# An antibody Fv against a phage protein

The target is a phage protein, and the sequence used here may be a single domain of it.

Target sequence: MKRNRLSEVEKAVLATLKKGCANATTGGEIATITGYAPRLISSAISNLVIRHGVPIIGARVGIRNGYYIAETREELLEGLVSLKNQVKNEQKRLDVLMSIEDVTAYEKTLERG

The site comprises a helical stretch from E8 to T16, a second from E29 to T34, the G35–Y36–A37 loop, and R39 and L40 just beyond. The binder is an antibody Fv, numbered sequentially along each chain.

Starting design: VH: QVQLQQSDAELVKPGASVKISCKASGYDITDHYLHWAKQKPEQGLEWIGYIDPEEDKSKYNEKFKGKATLTADKSSSTAYMQLNSLTSEDSAVYFCKRGIGDHWGQGTTLTVSS VL: DIQMTQSPASLSVSVGETVTITCRASENKGLLLAWYQQKQGKSPQLLVYAANILHDGVPSRFSGSGSGTQYSLKINSLQSEDFGSYYCQHLGEDNHTFGGGTRLEIK

Co-folded model of the target and the binder:
């Protein structure tokens, strides 16, 4: 199988996505339209980005996640701010955990709250 | 090979209920929503609703709320549609289909006759 | 709720002709329109989805086009196996509305 060939799920999901942050399509809309399980949709979006280089940006649409295709590099970078911050914060947490040599040391330094 | 096998034709009396099955094989039934459609003789297709077999959640065309009930049994890879309070207007061929319709069941003919 | 108006309702044509079938949506709700072929006594089969993406295995003489409220299915150089009924369907969040169908008959 060729690496650049889209699967049927990837083709269907890509067809639901629009350009521009004002035109985000929610995960629920994608599932309703395509009839694929949300799990397959998430996997397809990941593959479209990682394997095929489609500039899909996740955005919050109220209490739900939405997706759109960036039209310019500037729009792409703006849409990545939240993701960049999330990765940065998780890296900080990982660095602290990796630096722990005595897993009980915190007990000796606990203070009244 | 993906296949959707529907239950046999039904002949029922007005006022009864019927349960039509759609058995999926060749794929994991929880990977796709299953849709149902109605086709009366010499008429077109009418969308009834879909079920998400993983979550056991359904959405219905407003016209069919109260008429149709969609369920799924993951362990048997089978989706079901129950039709209630049958009248002659419910006589039709009923199809299940997967997602955007890349696979369809063979259809189940329902005849409601006194 | 989107109404789908499909035309023509029936069409008599000869093998080798080119046919165009249209669907008009009552609202501009996007690009996810599918086309199906149904032979008499059989289940529908997917031809096109997302208005213009040909389903795997469908002959290249079939093509879909359109956007907004106007969509078309075109069949170039009609073959004898192409006779039957054709339906469009709008795949929306709230409703998956079918067009009324087009019966394509041999002249």
């Amino acid at each position: 199988m060729k690496r650049n060939r889209l699967s049927e799920v990837e083709k269907a999901v890509l067809a639901t996505l629009k350009k521009g942050c004002a035109n985000a399509t929610t995960g629920g809309e994608i599932a309703t339209i395509t009839g694929y399980a949300p799990r397959l949709i998430s996997s397809a979006i990941s593959n479209l980005v990682i394997r095929h280089g489609v500039p899909i940006i996740g955005a919050r649409v109220g209490i739900r996640n939405g997706y759109y295709i960036a039209e310019t590099r500037e729009e792409l970078l703006e849409g990545l701010v939240s993701l960049k911050n999330q990765v940065k914060n998780e890296q900080k947490r990982l660095d602290v955990l990796m630096s722990i040599e005595d897993v009980t040391a915190y007990e000796k330094t606990l203070e009244r709250g | 090979q993906v296949q959707l096998q529907q239950s046999d034709a039904e002949l029922v009396k007005p006022g009864a209920s019927v349960k039509i099955s759609c058995k999926a094989s060749g794929y994991d039934i929880t990977d796709h929503y299953l849709h149902w459609a109605k086709q009366k003789p010499e008429q077109g297709l009418e969308w009834i609703g879909y079920i998400d077999p993983e979550e056991d959640k359904s959405k219905y065309n407003e016209k069919f709320k109260g008429k149709a009930t969609l369920t799924a049994d993951k362990s048997s890879s089978t989706a079901y549609m129950q039709l209630n309070s049958l009248t002659s207007e419910d006589s039709a061929v009923y199809f299940c289909k997967r997602g955007i319709g890349d696979h369809w069941g063979q259809g189940t003919t329902l005849t409601v006759s006194s | 709720d989107i109404q789908m108006t499909q035309s023509p309702a029936s069409l008599s044509v000869s093998v080798g002709e080119t046919v165009t079938i249209t669907c008009r949506a009552s609202e501009n709700k996007g690009l996810l329109l599918a086309w199906y072929q149904q032979k008499q006594g059989k289940s529908p089969q997917l031809l096109v989805y997302a208005a213009n993406i040909l389903h795997d295995g469908v002959p290249s003489r079939f093509s879909g086009s359109g956007s907004g409220t106007q969509y078309s299915l075109k069949i170039n150089s009609l073959q004898s196996e192409d006779f039957g009924s054709y339906y469009c369907q709008h795949l929306g969040e709230d409703n998956h509305t079918f067009g009324g169908g087009t019966r394509l008959e041999i002249k």

All structures, and every gain, loss or tie described here, are computed estimates rather than measurements. Each trial is compared with the parent sequence, the best design up to that point.

## CDR-L3, CDR-H1 and CDR-H3

Trial 1. If light-chain L91W is applied, binding is predicted to stay about flat. The CDR-L3 leucine only grazes target I33, whereas tryptophan packs against it. Elsewhere, heavy-chain I100 trades its packing on target T34 for Y36, so the shifts may offset one another. The change is not kept.

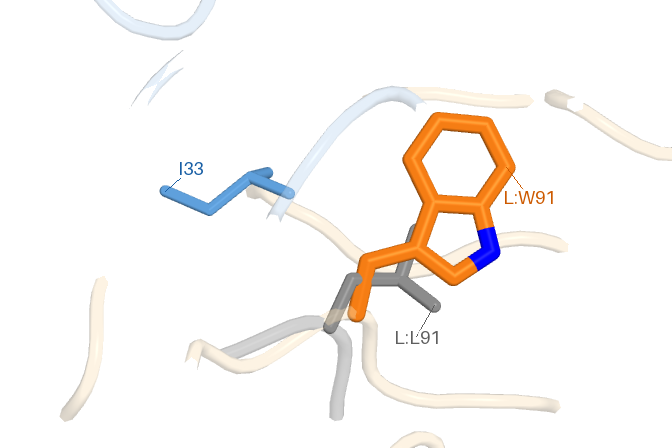
Light-chain L91W beside target I33, with the old side chain gray, the new one orange and target residues blue. Each close-up shows one of several predicted models, with close polar atoms joined by dashes; the description keeps to bonds found in a majority of the models.

Trial 2. The change is heavy-chain Y33R, and the computed verdict is strongly destabilizing for binding. This CDR-H1 tyrosine lies against target A31 and G35 and forms a backbone-to-backbone hydrogen bond with G35. With arginine, the complex cannot be placed reliably. A flexible, charged chain is probably a poor substitute for a flat ring over such small residues. The parent sequence stands.

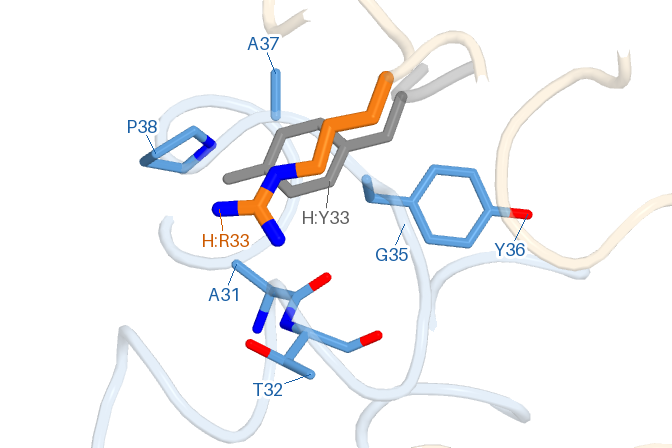
Heavy-chain Y33R near target A31, T32, G35 and Y36.

Trial 3. Heavy-chain G99R with light-chain Y49M/D56M appears to impair predicted binding severely. In the parent sequence, heavy-chain G99 of CDR-H3 brushes target T34 and G35. Light-chain Y49, a framework residue, hydrogen-bonds to target E8 and packs on K11 and A12, while light-chain D56 forms a salt bridge with that lysine. The variant has no dependable pose, and the trial cannot separate added bulk from lost polar contacts. All three changes are dropped.

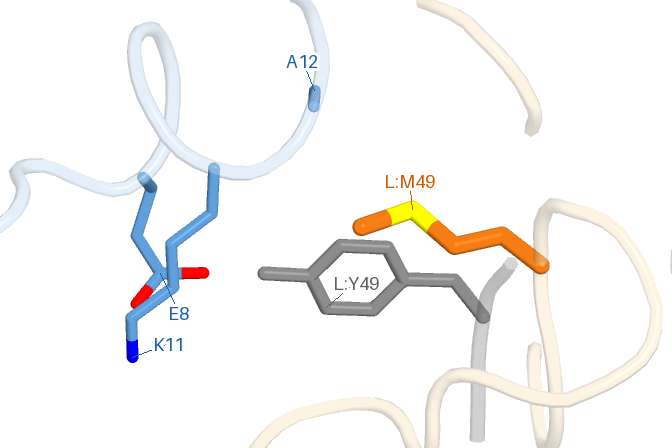
Light-chain Y49M near target E8, K11 and A12.

Trial 4. With heavy-chain H32Y/D102E and light-chain G92S, binding is expected to go up. Heavy-chain H32 packs on target Y36, and the larger tyrosine keeps that contact while reaching L40. The longer heavy-chain E102 hydrogen-bonds to target Y36, where aspartate had no lasting contact. Light-chain S92, like the glycine, only skims target T32 and I33. Heavy-chain I100 also gains a backbone hydrogen bond with target T34.

Fuller coverage around target Y36 is a plausible explanation, though no change can be credited individually. All three enter the parent sequence.

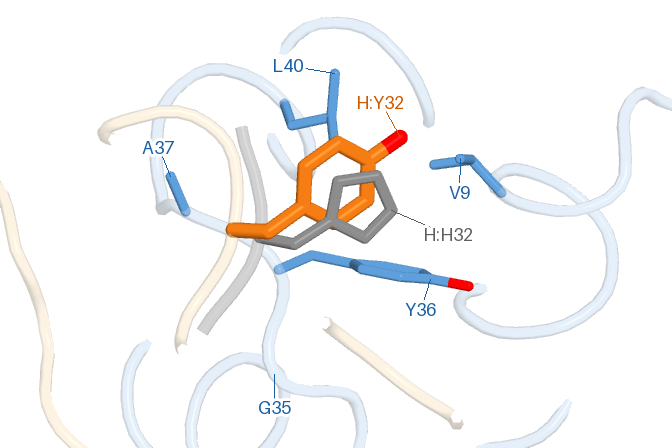
Heavy-chain H32Y near target V9, Y36, A37 and L40.

Trial 5. Heavy-chain G99R, now alone, is judged strongly destabilizing for modelled binding. Glycine sits lightly against target T34, G35 and Y36, and arginine leaves no credible bound arrangement. The space beside this loop is probably too tight for a long, charged side chain. This change alone could account for the result of trial 3, and it is discarded.

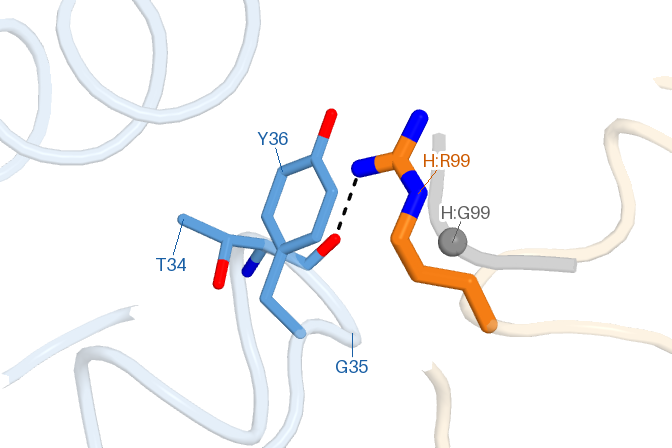
Heavy-chain G99R near target T34, G35 and Y36.

Trial 6. Light-chain E93V appears to improve predicted binding. The CDR-L3 glutamate packs on target E29 and T32, which brings like charges together. Valine still touches E29 and packs on I33 in place of T32. Relief of repulsion and a nonpolar contact likely both help, even though heavy-chain D28 loses a salt bridge to target R39. Valine joins the parent sequence.

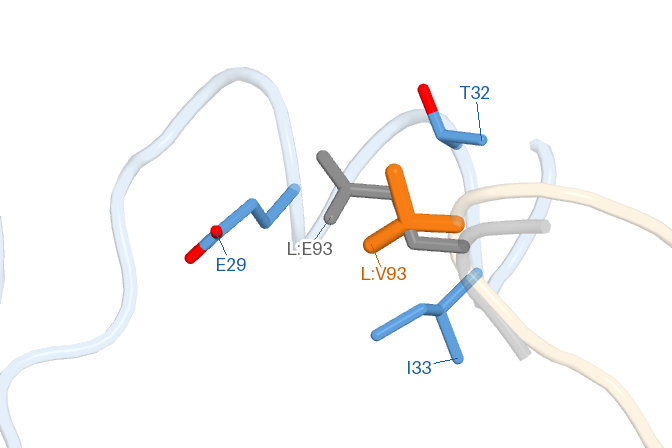
Light-chain E93V near target E29, T32 and I33.

## Aromatic positions and their neighbors in both chains

Trial 7. If heavy-chain Y32S is applied, binding is predicted to fall sharply. Tyrosine covers target Y36 and L40, while serine makes only glancing contact with G35, Y36 and A37. Heavy-chain D31 picks up packing on target L40, apparently without compensating. Histidine and tyrosine both pack on target Y36, which suggests that this position needs the reach of a ring. Tyrosine stays.

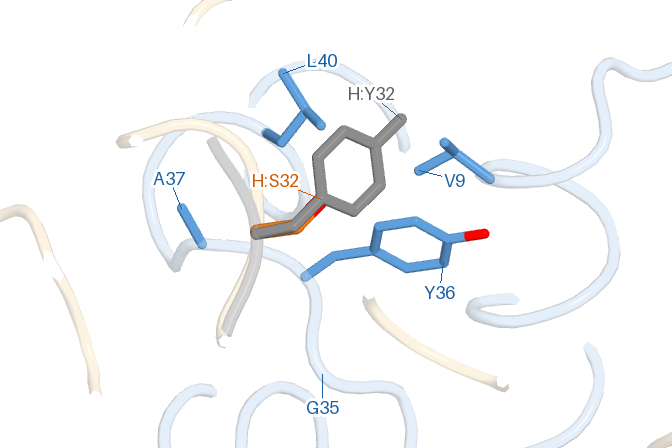
Heavy-chain Y32S near target G35, Y36, A37 and L40.

Trial 8. For light-chain L32W/Y49P/I53V, the computed verdict is a large loss of binding. All three original residues face the first target helix: light-chain L32 packs on target A15 and T16 as well as I33, light-chain Y49 on E8, K11 and A12, and light-chain I53 on K11. The variant's placement is uncertain. Tryptophan may crowd the helix, while proline removes a ring and could distort the framework, but the causes are not separable. None is kept.

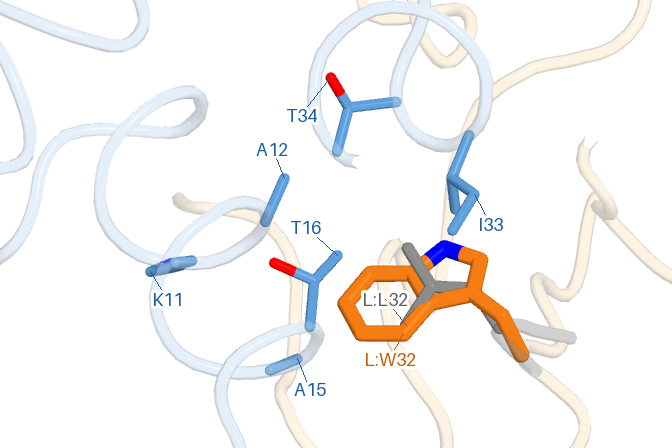
Light-chain L32W near target A12, A15, T16 and I33.

Trial 9. Heavy-chain Y50N appears to weaken predicted binding greatly. This CDR-H2 tyrosine both packs on target T32 and hydrogen-bonds to it. Asparagine can also form hydrogen bonds, but seems too short here and scarcely reaches the threonine. Heavy-chain K59 comes into contact with target T32, and the salt bridge to target R39 passes from heavy-chain E54 to D28, with no evident rescue. The parent sequence is unchanged.

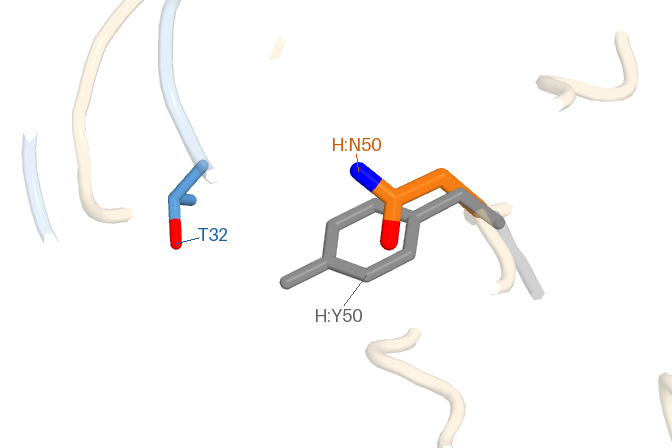
Heavy-chain Y50N beside target T32.

Trial 10. With heavy-chain Y33F/E54Y and light-chain H96F, binding is expected to go down. Heavy-chain F33 preserves the tyrosine's packing and backbone hydrogen bond. Heavy-chain Y54 gives up the salt bridge to target R39, although heavy-chain D28 forms one. Light-chain F96 packs on target T32 but loses the histidine's hydrogen bond to that residue's backbone and its packing on I33. Heavy-chain Y50 also loses its hydrogen bond to target T32.

The lost polar contacts are the likelier cause, though none is tested separately here. The set is dropped.

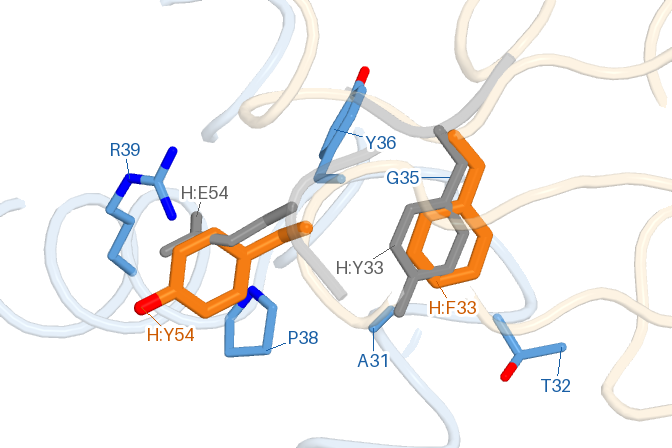
Heavy-chain Y33F/E54Y near target A31, G35, P38 and R39.

Trial 11. Light-chain Y49R comes out as strongly destabilizing for modelled binding. Tyrosine lies across target E8, K11 and A12, and with arginine no trustworthy pose emerges. Arginine could in principle pair with E8, but it would also approach the positive K11 and forfeit the ring's broad surface. The methionine and proline variants also lack that ring, though they carry other changes. Tyrosine is retained.

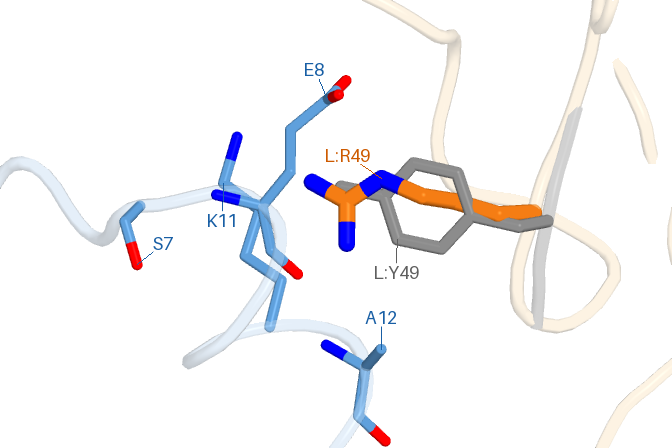
Light-chain Y49R, laid onto the parent sequence's pose, near target E8, K11 and A12.

Trial 12. Heavy-chain Y33F/I100R/E102D appears to impair predicted binding heavily. In the parent sequence, heavy-chain I100 packs on target T34 and shares a backbone hydrogen bond with it, while heavy-chain E102 bonds to target Y36. The variant does not settle into a reliable complex. Heavy-chain F33 and D102 have each appeared in designs that do, so suspicion falls on the arginine, without proof. No change is carried forward.

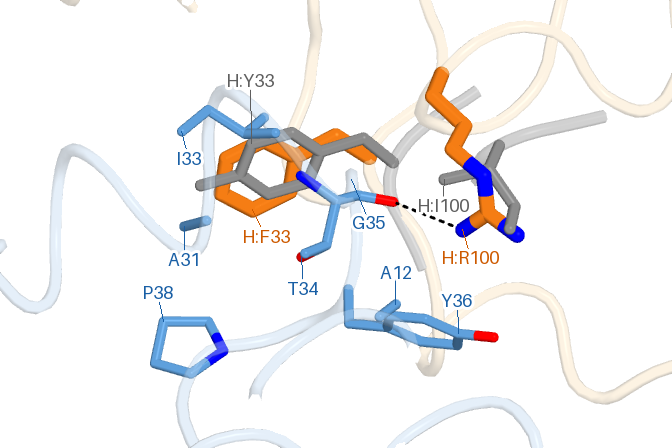
Heavy-chain Y33F/I100R near target A31, T34, G35 and Y36.

## Light-chain and heavy-chain loops around target T32 to Y36

Trial 13. If light-chain H96N is applied, binding is predicted to drop steeply. The CDR-L3 histidine hydrogen-bonds to the backbone of target T32 and packs on I33, whereas asparagine holds no consistent contact. Taken with phenylalanine in trial 10, this suggests that the position benefits from both a ring's reach and a hydrogen-bonding group. Histidine stays.

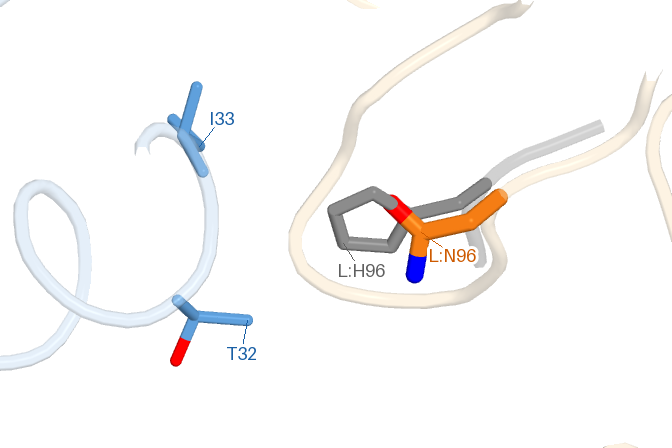
Light-chain H96N near target T32 and I33.

Trial 14. The change is heavy-chain G99A, and the computed verdict is stabilizing for binding. Glycine's marginal contact with the target loop becomes definite packing on G35 and Y36. A methyl group seems to fill a gap that cannot take arginine. Heavy-chain D31 gains packing on target L40, and the hydrogen bond from heavy-chain E102 to target Y36 disappears, so that bond looks dispensable. Alanine enters the parent sequence.

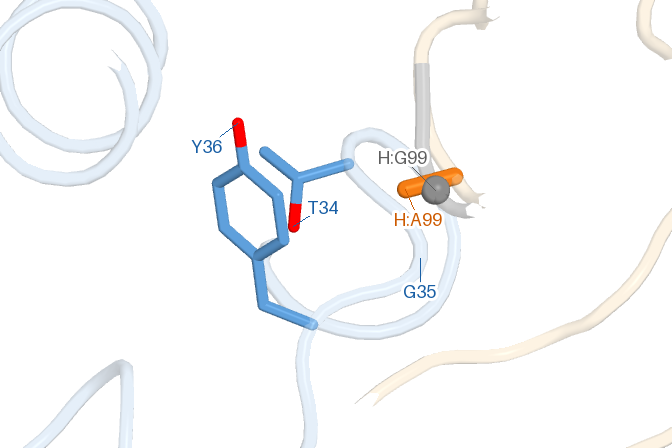
Heavy-chain G99A near target T34, G35 and Y36.

Trial 15. Light-chain G30V appears to have essentially no effect on predicted binding. Neither glycine nor valine at this CDR-L1 position keeps contact with the target, so the added surface has nothing to meet. Light-chain L91 gains packing on target I33 without a clear benefit. The change is not adopted.

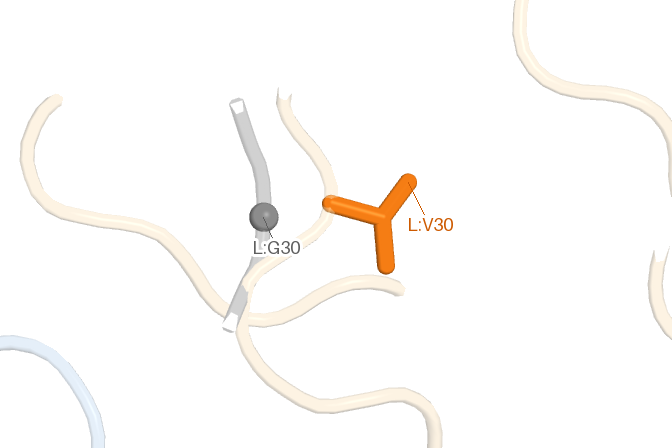
Light-chain G30V, with no target residue close enough to draw.

Trial 16. With heavy-chain Y33S and light-chain S92R/V93Q, binding is expected to fall a long way. The changes remove the ring over target A31 and G35, put a long cation close to T32 and I33, and replace the valine against E29 and I33 with a polar amide. No convincing pose results. Losing the ring would be consistent with trial 2, but the other changes may contribute. The parent sequence stands.

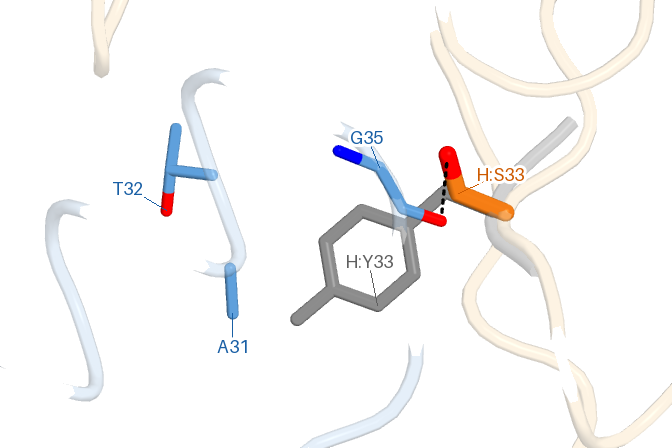
Heavy-chain Y33S near target A31, T32 and G35.

Trial 17. For light-chain L32M/L91F/S92G, the computed verdict is roughly neutral for binding. Light-chain M32 keeps the leucine's packing on target T16 and I33 but loses A15. Light-chain F91 adds packing on I33, and light-chain G92 is as peripheral as the serine. Heavy-chain I100 loses its backbone hydrogen bond to target T34. Gains and losses may cancel, and the set is not kept.

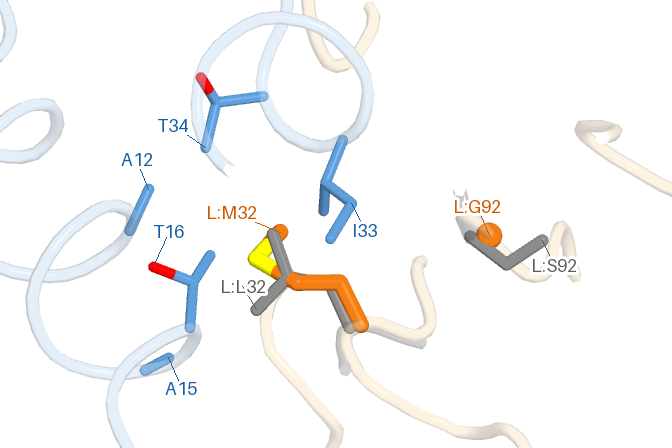
Light-chain L32M/S92G near target A15, T16, I33 and T34.

Trial 18. Light-chain L91H appears to leave predicted binding about where it is. Histidine packs on target I33 more fully than leucine does, but light-chain L31 and H96 lose their own packing there, and heavy-chain I100 loses its backbone bond to target T34. As with tryptophan and phenylalanine, a ring at this position seems to redistribute contact without net benefit. Leucine stays.

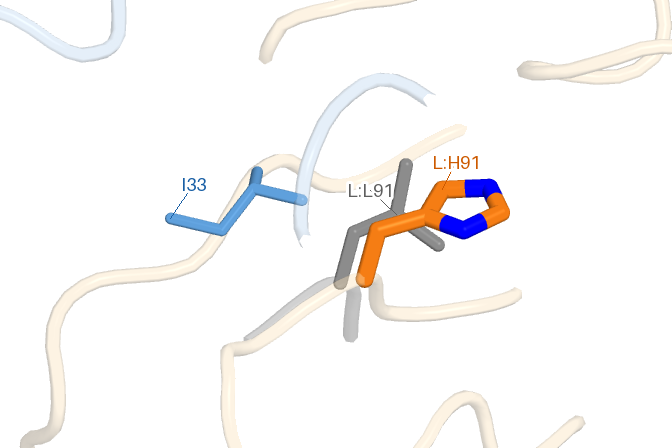
Light-chain L91H beside target I33.

## The interface as a whole

The best design overall is the one from trial 14, carrying heavy-chain H32Y/G99A/D102E and light-chain G92S/E93V. It is predicted to bind far better than the starting design, and its interface is modelled with confidence.

Final design: VH: QVQLQQSDAELVKPGASVKISCKASGYDITDYYLHWAKQKPEQGLEWIGYIDPEEDKSKYNEKFKGKATLTADKSSSTAYMQLNSLTSEDSAVYFCKRAIGEHWGQGTTLTVSS VL: DIQMTQSPASLSVSVGETVTITCRASENKGLLLAWYQQKQGKSPQLLVYAANILHDGVPSRFSGSGSGTQYSLKINSLQSEDFGSYYCQHLSVDNHTFGGGTRLEIK

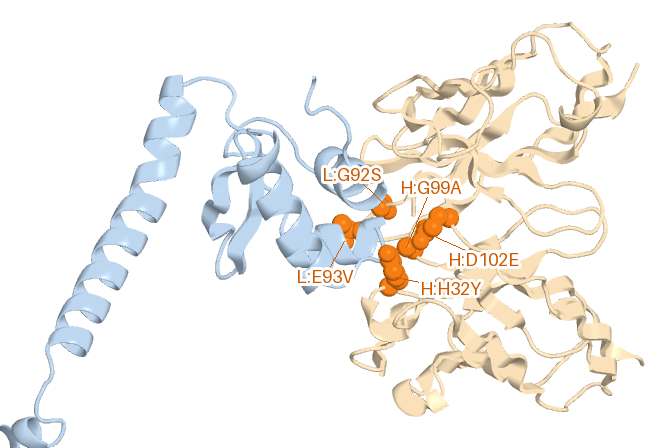
The whole final complex, with the target pale blue, the binder pale orange and side chains that differ from the start as orange spheres.

The predictions favor a close fit around target T32 to A37, held by backbone hydrogen bonds from heavy-chain D31, Y33 and I100 and from the side chain of light-chain H96. Around these bonds they favor rings: heavy-chain Y32 over target Y36 and L40, heavy-chain Y33 over A31 and G35, heavy-chain Y50 against T32, and light-chain Y49 along E8, K11 and A12. Light-chain position 96 does best with histidine, which offers both packing and a hydrogen bond.

Nonpolar side chains of suitable size complete the modelled fit, with alanine at heavy-chain 99, isoleucine at heavy-chain 100, leucine or possibly methionine at light-chain 32, and valine at light-chain 93. Heavy-chain D31 supplies an acidic partner for target R39, while the other salt bridges come and go.

The predictions argue against an acid facing target E29, against shrinking the contacting rings to serine or asparagine, and against arginine at heavy-chain 33 or 99 or light-chain 49. Extra bulk at light-chain 30 or 91 is tolerated but brings no computed gain.